# Side-chain changes in a minibinder against a bacterial DUF3876 protein

The site on this bacterial DUF3876 domain-containing protein poses a mixed chemical problem. Its strands display methionine, isoleucine and tyrosine beside polar amides, and the adjoining loops carry both positive and negative charges. A binder has to cover the greasy surface while leaving the polar groups either water or a new partner.

Target sequence: MKEEMLFNLDVFIGNWESVNLHPTVMIYKNDKGYLLSIIHINETTQQAQPATYEILADEIGYYIFYDLKRVNVTYDRKTDLLTLSSLGDYMRN

Starting binder, 92 residues: GKKSTFLTGSDDEPEKSLKAIIEIDDEELSSISEEELKRKKRKVLNKMLNPYRVLMSQNPGDDDSELEEAIEELKKNLKKIFPNAKITVEYN

Here is the predicted structure of the unmutated complex.
């Protein structure tokens, strides 16, 4: 039986839509850890082109390396908003 | 009829992919504007997100029961978008 934590990445699992019409973000886990996929859509072909990043953690918090830059992954429980620092805010239903 | 393939996959994980093949007959295709077709294709991609996440969440040795359930729901949703199409969903 898995132990639940008060603050852990399990709360982030799901599909997150940008509030600014940026690509949808998907968070999931497998035996490689917690992963974040940005679902780019090719507007000409209307095909999805996912780009996948490992979610890492340090003493500051959770982050990904996006385009060789640190992008923090933060969550506000009161608003249920996910924020990827330079990429903006995301909502889920 | 026209065959539209909707593929999701990652270059970093090429062995995992989810593909929806939607065969739209010529009559239905001709009755849809290009703008409406683009909207329908985007709806298809949105409906593929949940089954794709289930696929990407699988570990070696897991059974496919949750994924197959998500795929059946996907087929029902795609049929609502293209009622007369033949729909095939494949995964690796």
């Amino acid at each position: 039986m898995k132990e639940e934590m008060l603050f852990n990445l399990d709360v982030f699992i799901g599909n997150w839509e940008s509030v600014n019409l940026h690509p949808t973000v998907m968070i999931y886990k497998n035996d490689k850890g917690y992963l974040l996929s940005i679902i780019h859509i090719n507007e000409t072909t209307q095909q999805a082109q996912p780009a996948t990043y490992e979610i890492l953690a340090d003493e500051i918090g959770y982050y990904i390396f996006y385009d060789l830059k640190r992008v923090n992954v933060t969550y506000d429980r009161k608003t249920d908003l996910l924020t990827l620092s330079s990429l903006g805010d995301y909502m889920r239903n | 009829g026209k065959k539209s393939t909707f593929l999701t996959g990652s270059d970093d994980e090429p062995e995992k992919s989810l593909k929806a093949i939607i065969e739209i007959d010529d009559e239905e295709l001709s009755s849809i504007s290009e703008e409406e077709l683009k909207r329908k294709k985007r709806k298809v991609l949105n409906k593929m997100l949940n089954p794709y996440r289930v696929l990407m969440s699988q570990n070696p040795g897991d059974d496919d029961s949750e994924l197959e359930e998500a795929i059946e729901e996907l087929k029902k949703n795609l049929k609502k978008i293209f009622p007369n199409a033949k729909i095939t969903v494949e995964y690796n």

All structures and effects described here were computed, and none was confirmed by experiment.

Target residues are labelled as such; all others belong to the binder. In the starting model, the binder's second helix supplied most of the interface. Leu45, Leu49, Tyr52, Arg53 and Met56 covered a surface including target Met26, Tyr28, Ile39 and Ile41, while Thr8 in the first strand rested on target Ala48. Each variant was compared with the reference, meaning the best design up to that point, initially the starting binder.

## T5K+R53G

T5K+R53G was predicted to weaken binding greatly. Thr5, in the first strand, had no lasting target contact, whereas Arg53 had lain across target Gly14, Met26 and Tyr28 and hydrogen-bonded to target Asn15. The variant could not be placed reliably. Glycine removes the side chain and tends to destabilize helices, making R53G the likelier cause.

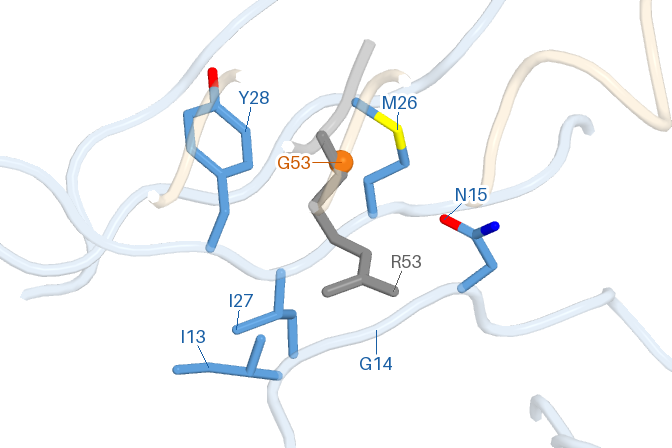
R53G near target Gly14, Asn15, Met26 and Tyr28, with the old side chain gray, the new residue orange and target residues blue. Dashes in these pictures mark polar contacts in a single prediction; the text goes by what most predictions agree on, which may be fewer bonds.

## R53M+P83K

With R53M+P83K, predicted binding was essentially unchanged. Methionine kept the packing against target Gly14, Met26 and Tyr28, although positions 50 and 53 both lost hydrogen bonds to target Asn15. Loop position 83 stayed out of the interface. This suggests that arginine's long nonpolar stem mattered more than its charged tip.

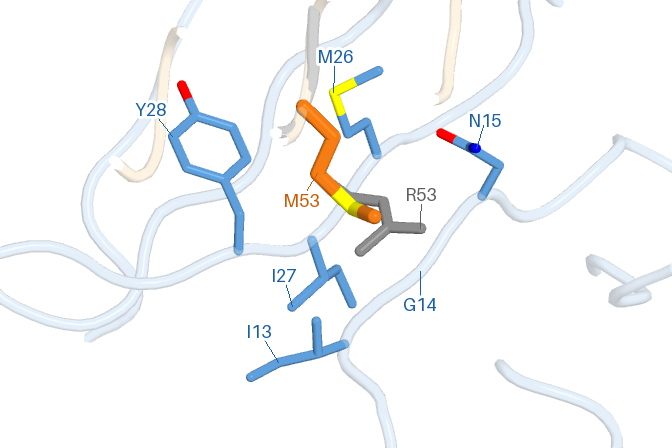
R53M beside target Gly14, Asn15, Met26 and Tyr28.

## K38E+L49M

K38E+L49M was expected to leave affinity about the same. In the second helix, Met49 retained leucine's contacts with target Met26 and Ile39 but lost target Thr24. Lys38 had only grazed target Gln46, and its replacement brought a negative charge near target Glu43. The pair was tolerated despite that potential repulsion.

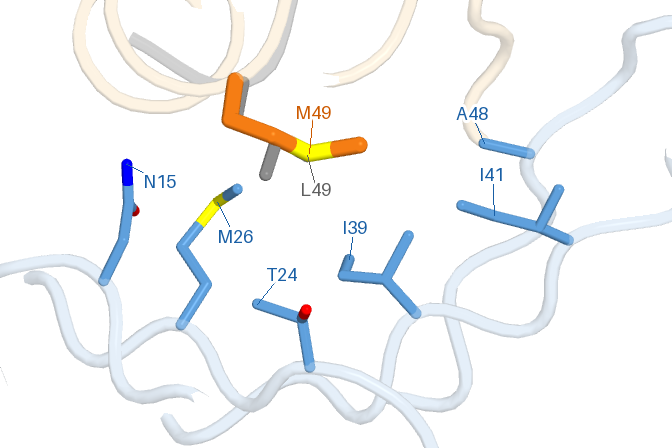
L49M near target Thr24, Met26 and Ile39.

## K41I+R42V

K41I+R42V gave a much poorer predicted binder. Lys41 had leaned on target Gln46, and Arg42 had formed a salt bridge with target Glu43; afterwards, no dependable binding arrangement emerged. Valine cannot replace that charge pair, and both new side chains branch close to the backbone, which may have suited the helix poorly.

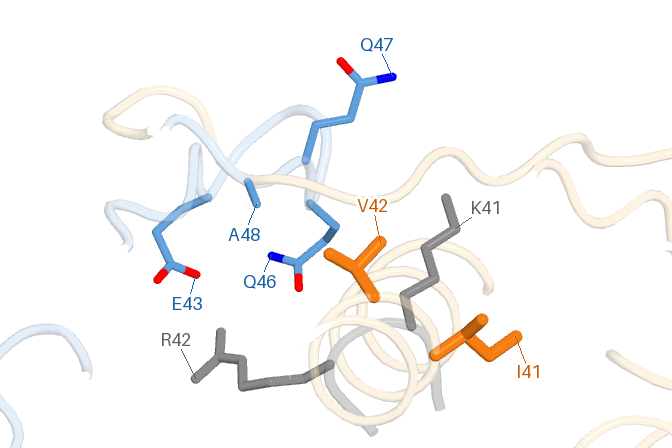
K41I+R42V laid onto the earlier design's pose, near target Glu43 and Gln46.

## L7M+S57A

Predicted binding held steady with L7M+S57A. Leu7 had only brushed target Ala48, whereas Met7 made backbone-to-backbone hydrogen bonds with target Gln46 and Ala48, as neighbouring strands do. That pairing brought no evident gain. On the helix, Ala57 remained as marginal to target Tyr28, Lys29 and Asn30 as the similarly small serine.

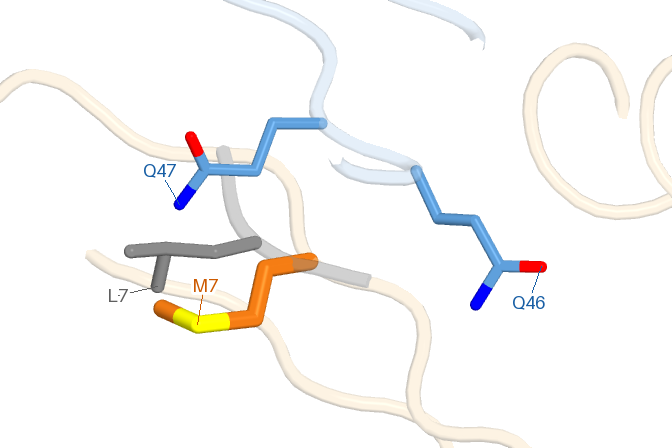
L7M beside target Gln46 and Gln47.

## D12Q+N59H

The loop changes D12Q+N59H were predicted to impair binding. Gln12 made fuller contact with target Thr52, and His59 preserved asparagine's packing on target Asn30 and Asp31, along with the hydrogen bond to the latter's backbone. Elsewhere, Thr8 lost target Ala48 and Asn50 lost target Asn15. The contacts at the changed positions do not explain the decline.

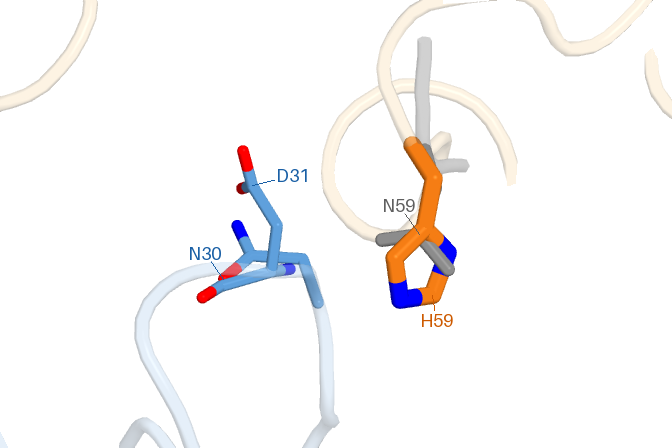
N59H beside target Asn30 and Asp31.

## L7R+S10K

Predicted binding was far weaker with L7R+S10K. Leu7 had skimmed target Ala48, and loop residue Ser10 had skimmed target Pro50 and Thr52. Neither replacement held a contact, and the binder shifted, losing Thr8's packing and the hydrogen bonds to target Asn15. Two long cations may have been hard to accommodate along this uncharged stretch.

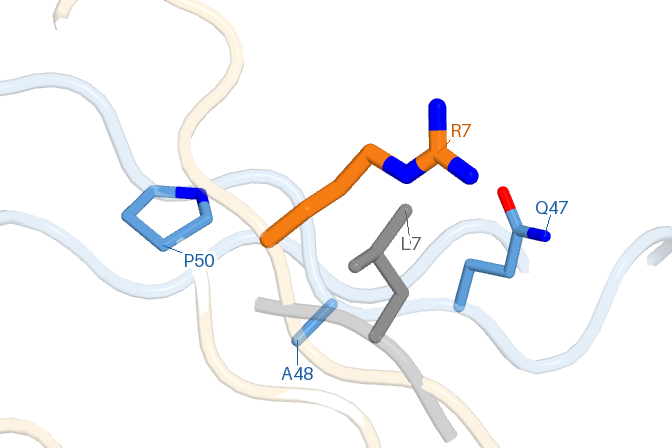
L7R near target Gln47, Ala48 and Pro50, with the old binder laid onto the new pose.

## L7F+Q58L

L7F+Q58L was predicted to strengthen binding and became the reference. Phe7 paired its backbone with target Gln46 and Ala48, while loop position 58 still only grazed target Asn30. Met7 had made the same bonds without benefit, but here the network ran further: Ser4 and Thr5 hydrogen-bonded to target Gln46, and Gly9 to target Ala48. This longer pairing plausibly outweighed the loss of Asn50's bond to target Asn15, though neither change was tested alone.

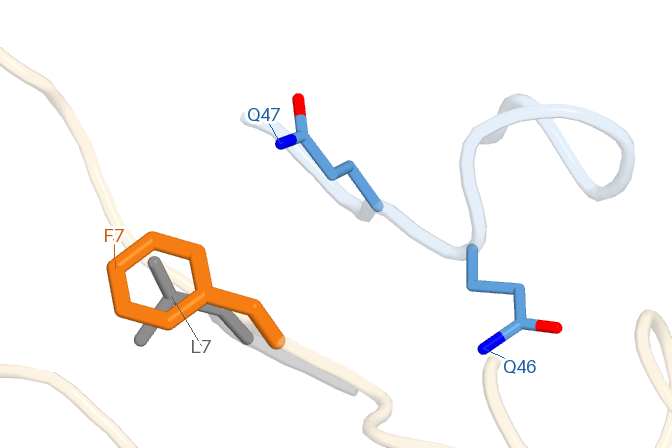
L7F beside target Gln46 and Gln47.

## G9S+R53M

G9S+R53M was expected to reduce affinity. Ser9 lost glycine's backbone bond to target Ala48, and Ser4, Thr5 and Phe7 lost their bonds to target Gln46. Met53 again kept arginine's packing without its hydrogen bond. Since R53M had been tolerated earlier, suspicion falls on G9S: glycine may permit a loop shape that keeps the strands aligned.

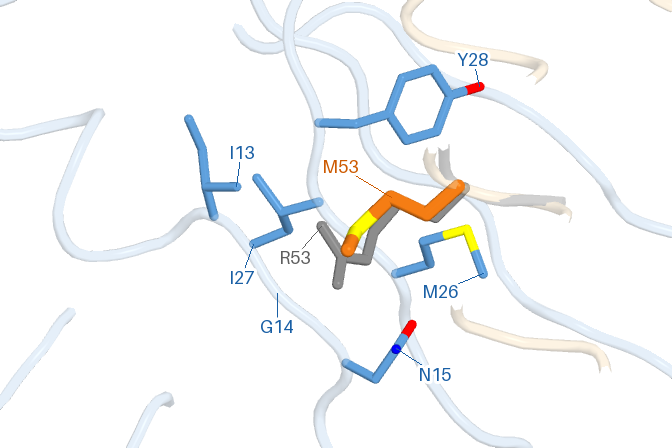
R53M near target Gly14, Asn15, Met26 and Tyr28.

## L45N+L49F

L45N+L49F was predicted to impair binding severely. Leu45 had covered target Ile41, Gln46 and Gln47, and Leu49 had covered target Thr24, Met26 and Ile39. The variant's placement was uncertain. Burying a polar amide costs hydration, and a rigid ring may not fit where leucine did, so either change could have been responsible.

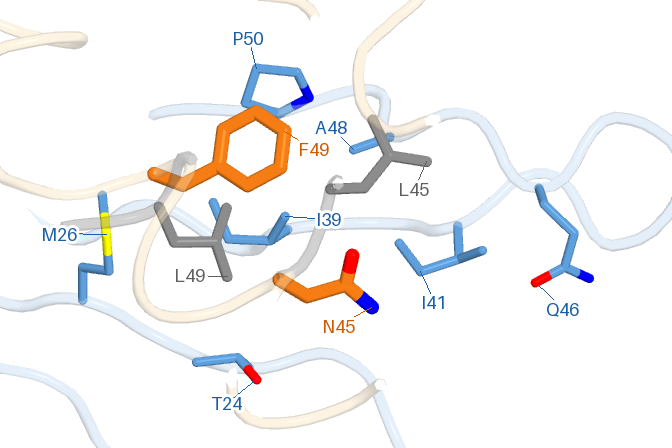
L45N+L49F near target Met26, Ile39, Ile41 and Gln46.

## S4V+T8Y

S4V+T8Y produced a better predicted binder, and both strand changes joined the reference. Tyr8 lay against target Ala48 as threonine had, Val4 gave up serine's hydrogen bond to target Gln46, and Leu49 gained contact with target Asn15. Other hydrogen bonds to target Gln46 also vanished, so the contacts explain little. Valine's preference for strands or tyrosine's broader surface may have helped.

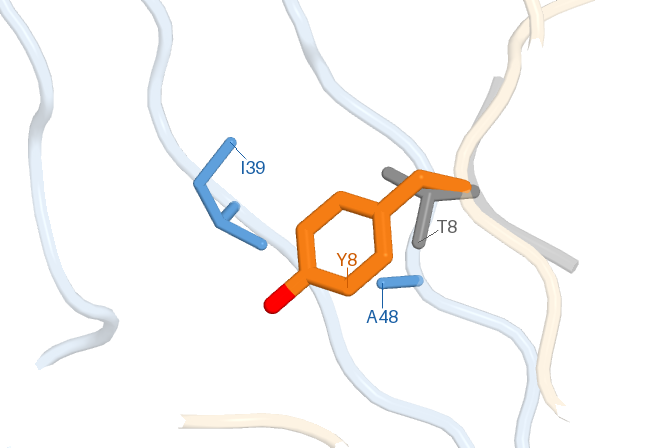
T8Y beside target Ile39 and Ala48.

## F6L+L49A

With F6L+L49A, predicted binding was weaker. Phe6 in the strand had rested on target Gln46, and Leu49 on target Asn15 and Ile39. Both smaller replacements scarcely reached the target, and Lys41 also lost target Gln46. The likely cost was a less completely filled interface.

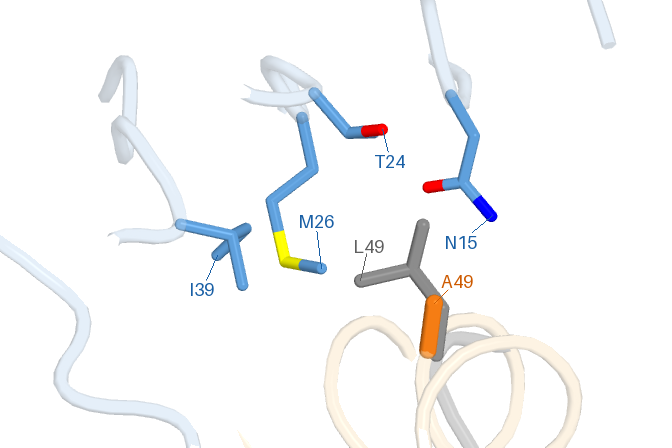
L49A near target Asn15, Met26 and Ile39.

## F6Y+F7H

F6Y+F7H made little difference to predicted binding. Tyr6 kept an aromatic ring against target Gln46. His7 preserved the backbone pairing and added packing and a hydrogen bond with target Gln47, while Leu49 lost target Ile39. These strand positions apparently accepted more polar rings, in keeping with their glutamine neighbours on the target.

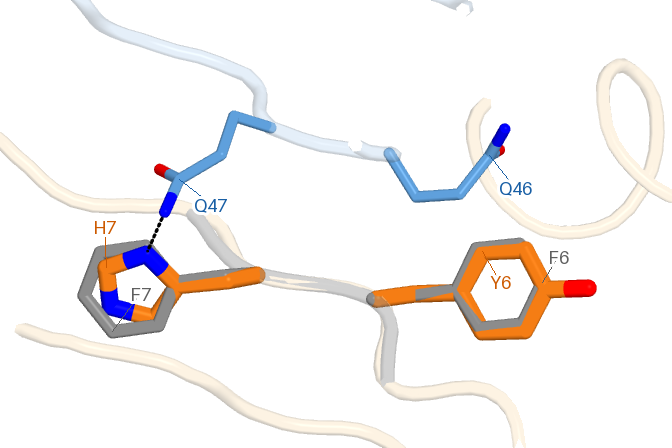
F6Y+F7H beside target Gln46 and Gln47.

## Y52L+R53Y

Y52L+R53Y was expected to reduce affinity sharply. Tyr52 had spanned target Met26 and Pro50, but leucine reached only the methionine. Tyr53 kept target Met26 and Tyr28 and gained target Ile13, losing target Gly14 and Asn15. Leu49's packing also lapsed. Moving the ring one position along the helix probably spoiled the fit.

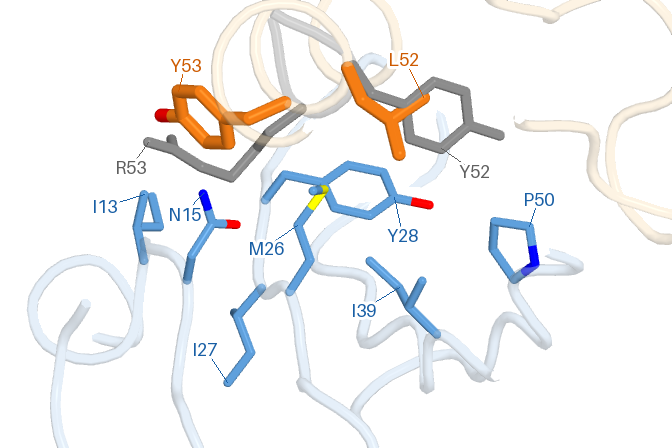
Y52L+R53Y near target Ile13, Met26, Tyr28 and Pro50.

## F7H+S57L

F7H+S57L yielded a far poorer predicted binder. His7 retained the backbone bonds, while Leu57 pressed against target Tyr28 and Lys29, which serine had hardly reached. Meanwhile, Ser10 lost target Pro50, Glu13 lost target Lys32 and Arg53 lost target Gly14. Because His7 and Ala57 had each been tolerated in other variants, leucine's bulk may have wedged the surfaces apart.

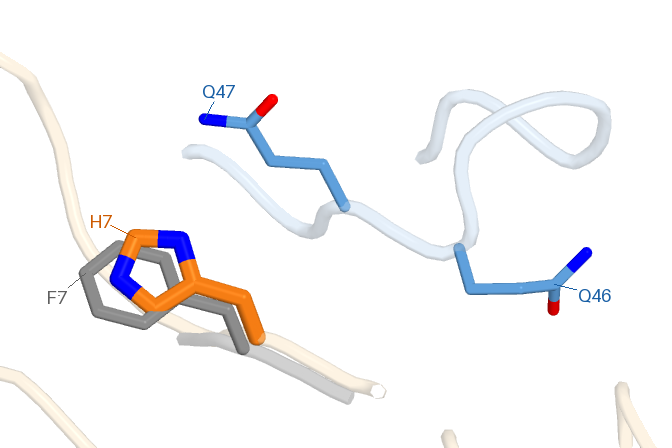
F7H beside target Gln46 and Gln47.

## Y8F+R42K

Expected affinity stayed about level with Y8F+R42K. Phe8 kept target Ala48 and also reached target Ile39, and Lys42 maintained the salt bridge to target Glu43. Tyrosine's hydroxyl thus seemed dispensable, and either positive side chain appeared adequate at position 42.

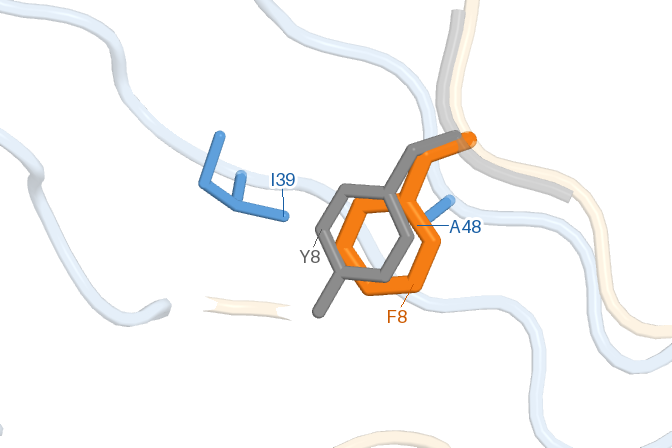
Y8F beside target Ile39 and Ala48.

## R53W+N59D

R53W+N59D was predicted to weaken binding. Trp53 spread over target Ile13, Asn15, Met26 and Tyr28, exchanging arginine's hydrogen bond for one to the backbone of target Ile27. Asp59 kept asparagine's contacts but set a negative charge beside target Asp31. Repulsion, the bulky indole or both could account for the result.

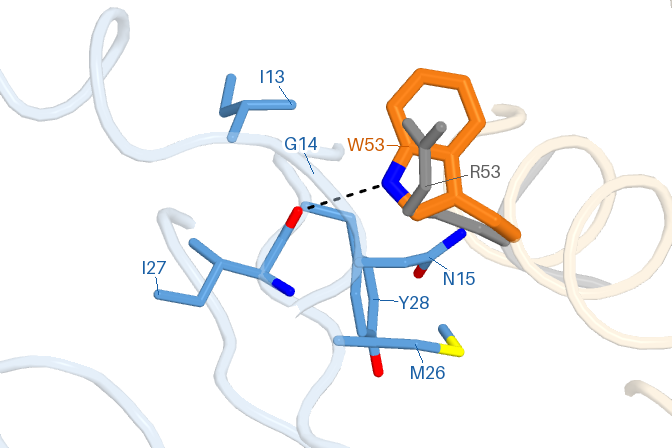
R53W near target Ile13, Asn15, Met26, Ile27 and Tyr28.

## E13M+L45M

E13M+L45M was a comparable predicted binder to the reference. Loop position 13 lost its salt bridge to target Lys32, while Met45 extended leucine's contact with target Gln46 to target Ile41, Gln47 and Ala48. Either the bridge contributed little or the wider packing offset its loss.

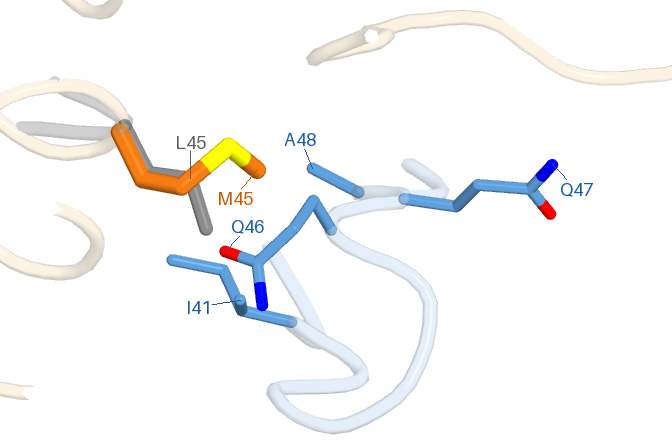
L45M near target Ile41, Gln46, Gln47 and Ala48.

## K41Y+R42K

K41Y+R42K left predicted binding much as it was. Tyr41 took over lysine's packing against target Gln46, and Lys42 again paired with target Glu43. The contrast with K41I+R42V suggests that position 41 did not need a charge, whereas position 42 may have.

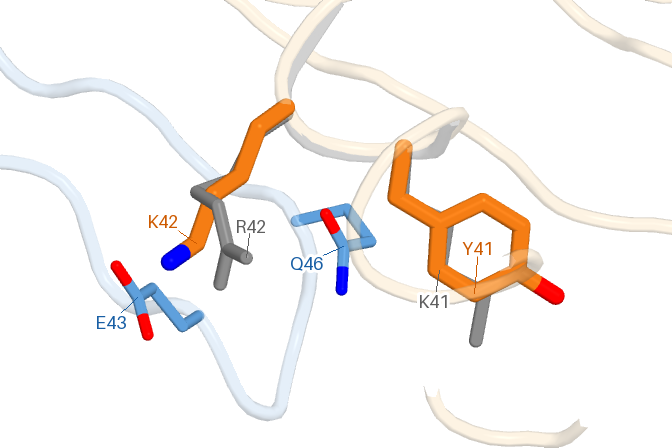
K41Y+R42K beside target Glu43 and Gln46.

## S4V+L7F+T8Y+Q58L

The best design overall carried S4V+L7F+T8Y+Q58L. Its predicted binding was far stronger than that of the starting binder, and its interface was modelled with confidence.

Final sequence: GKKVTFFYGSDDEPEKSLKAIIEIDDEELSSISEEELKRKKRKVLNKMLNPYRVLMSLNPGDDDSELEEAIEELKKNLKKIFPNAKITVEYN

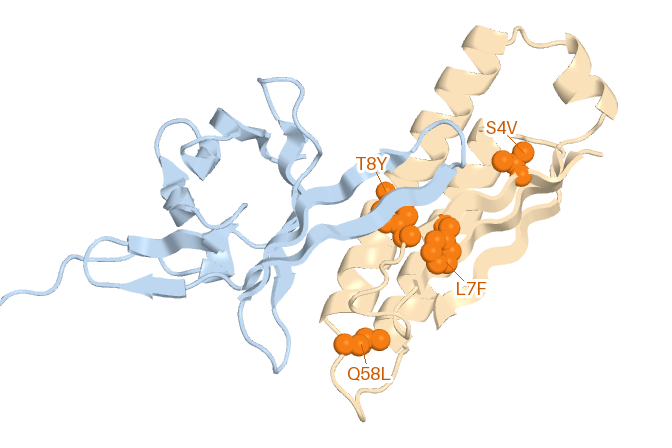
The final complex, with the target pale blue, the binder pale orange and the side chains that differ from the start as orange spheres.

## What the predictions favor

The predictions favor a binder strand paired with target Gln46 and Ala48, with aromatic residues at positions 6 to 8 and glycine at 9. Val4 and Leu58 accompanied the gains but made little contact, and their separate contributions are unknown.

Along the helix, they favor leucine or methionine at 45 and 49, tyrosine at 52, and a long, flexible arginine or methionine at 53 over target Met26 and Tyr28, beside the unvaried Met56. Position 42 appears to suit a positive charge facing target Glu43, position 57 a small side chain, and position 59 a neutral asparagine beside target Asp31.

Because the changes came in pairs, the liabilities are inferred. The predictions argue against paired cations at 7 and 10, isoleucine and valine together at 41 and 42, a polar residue at 45, markedly smaller or aromatic residues at 49 and 53, bulk at 57, and a negative charge at 59.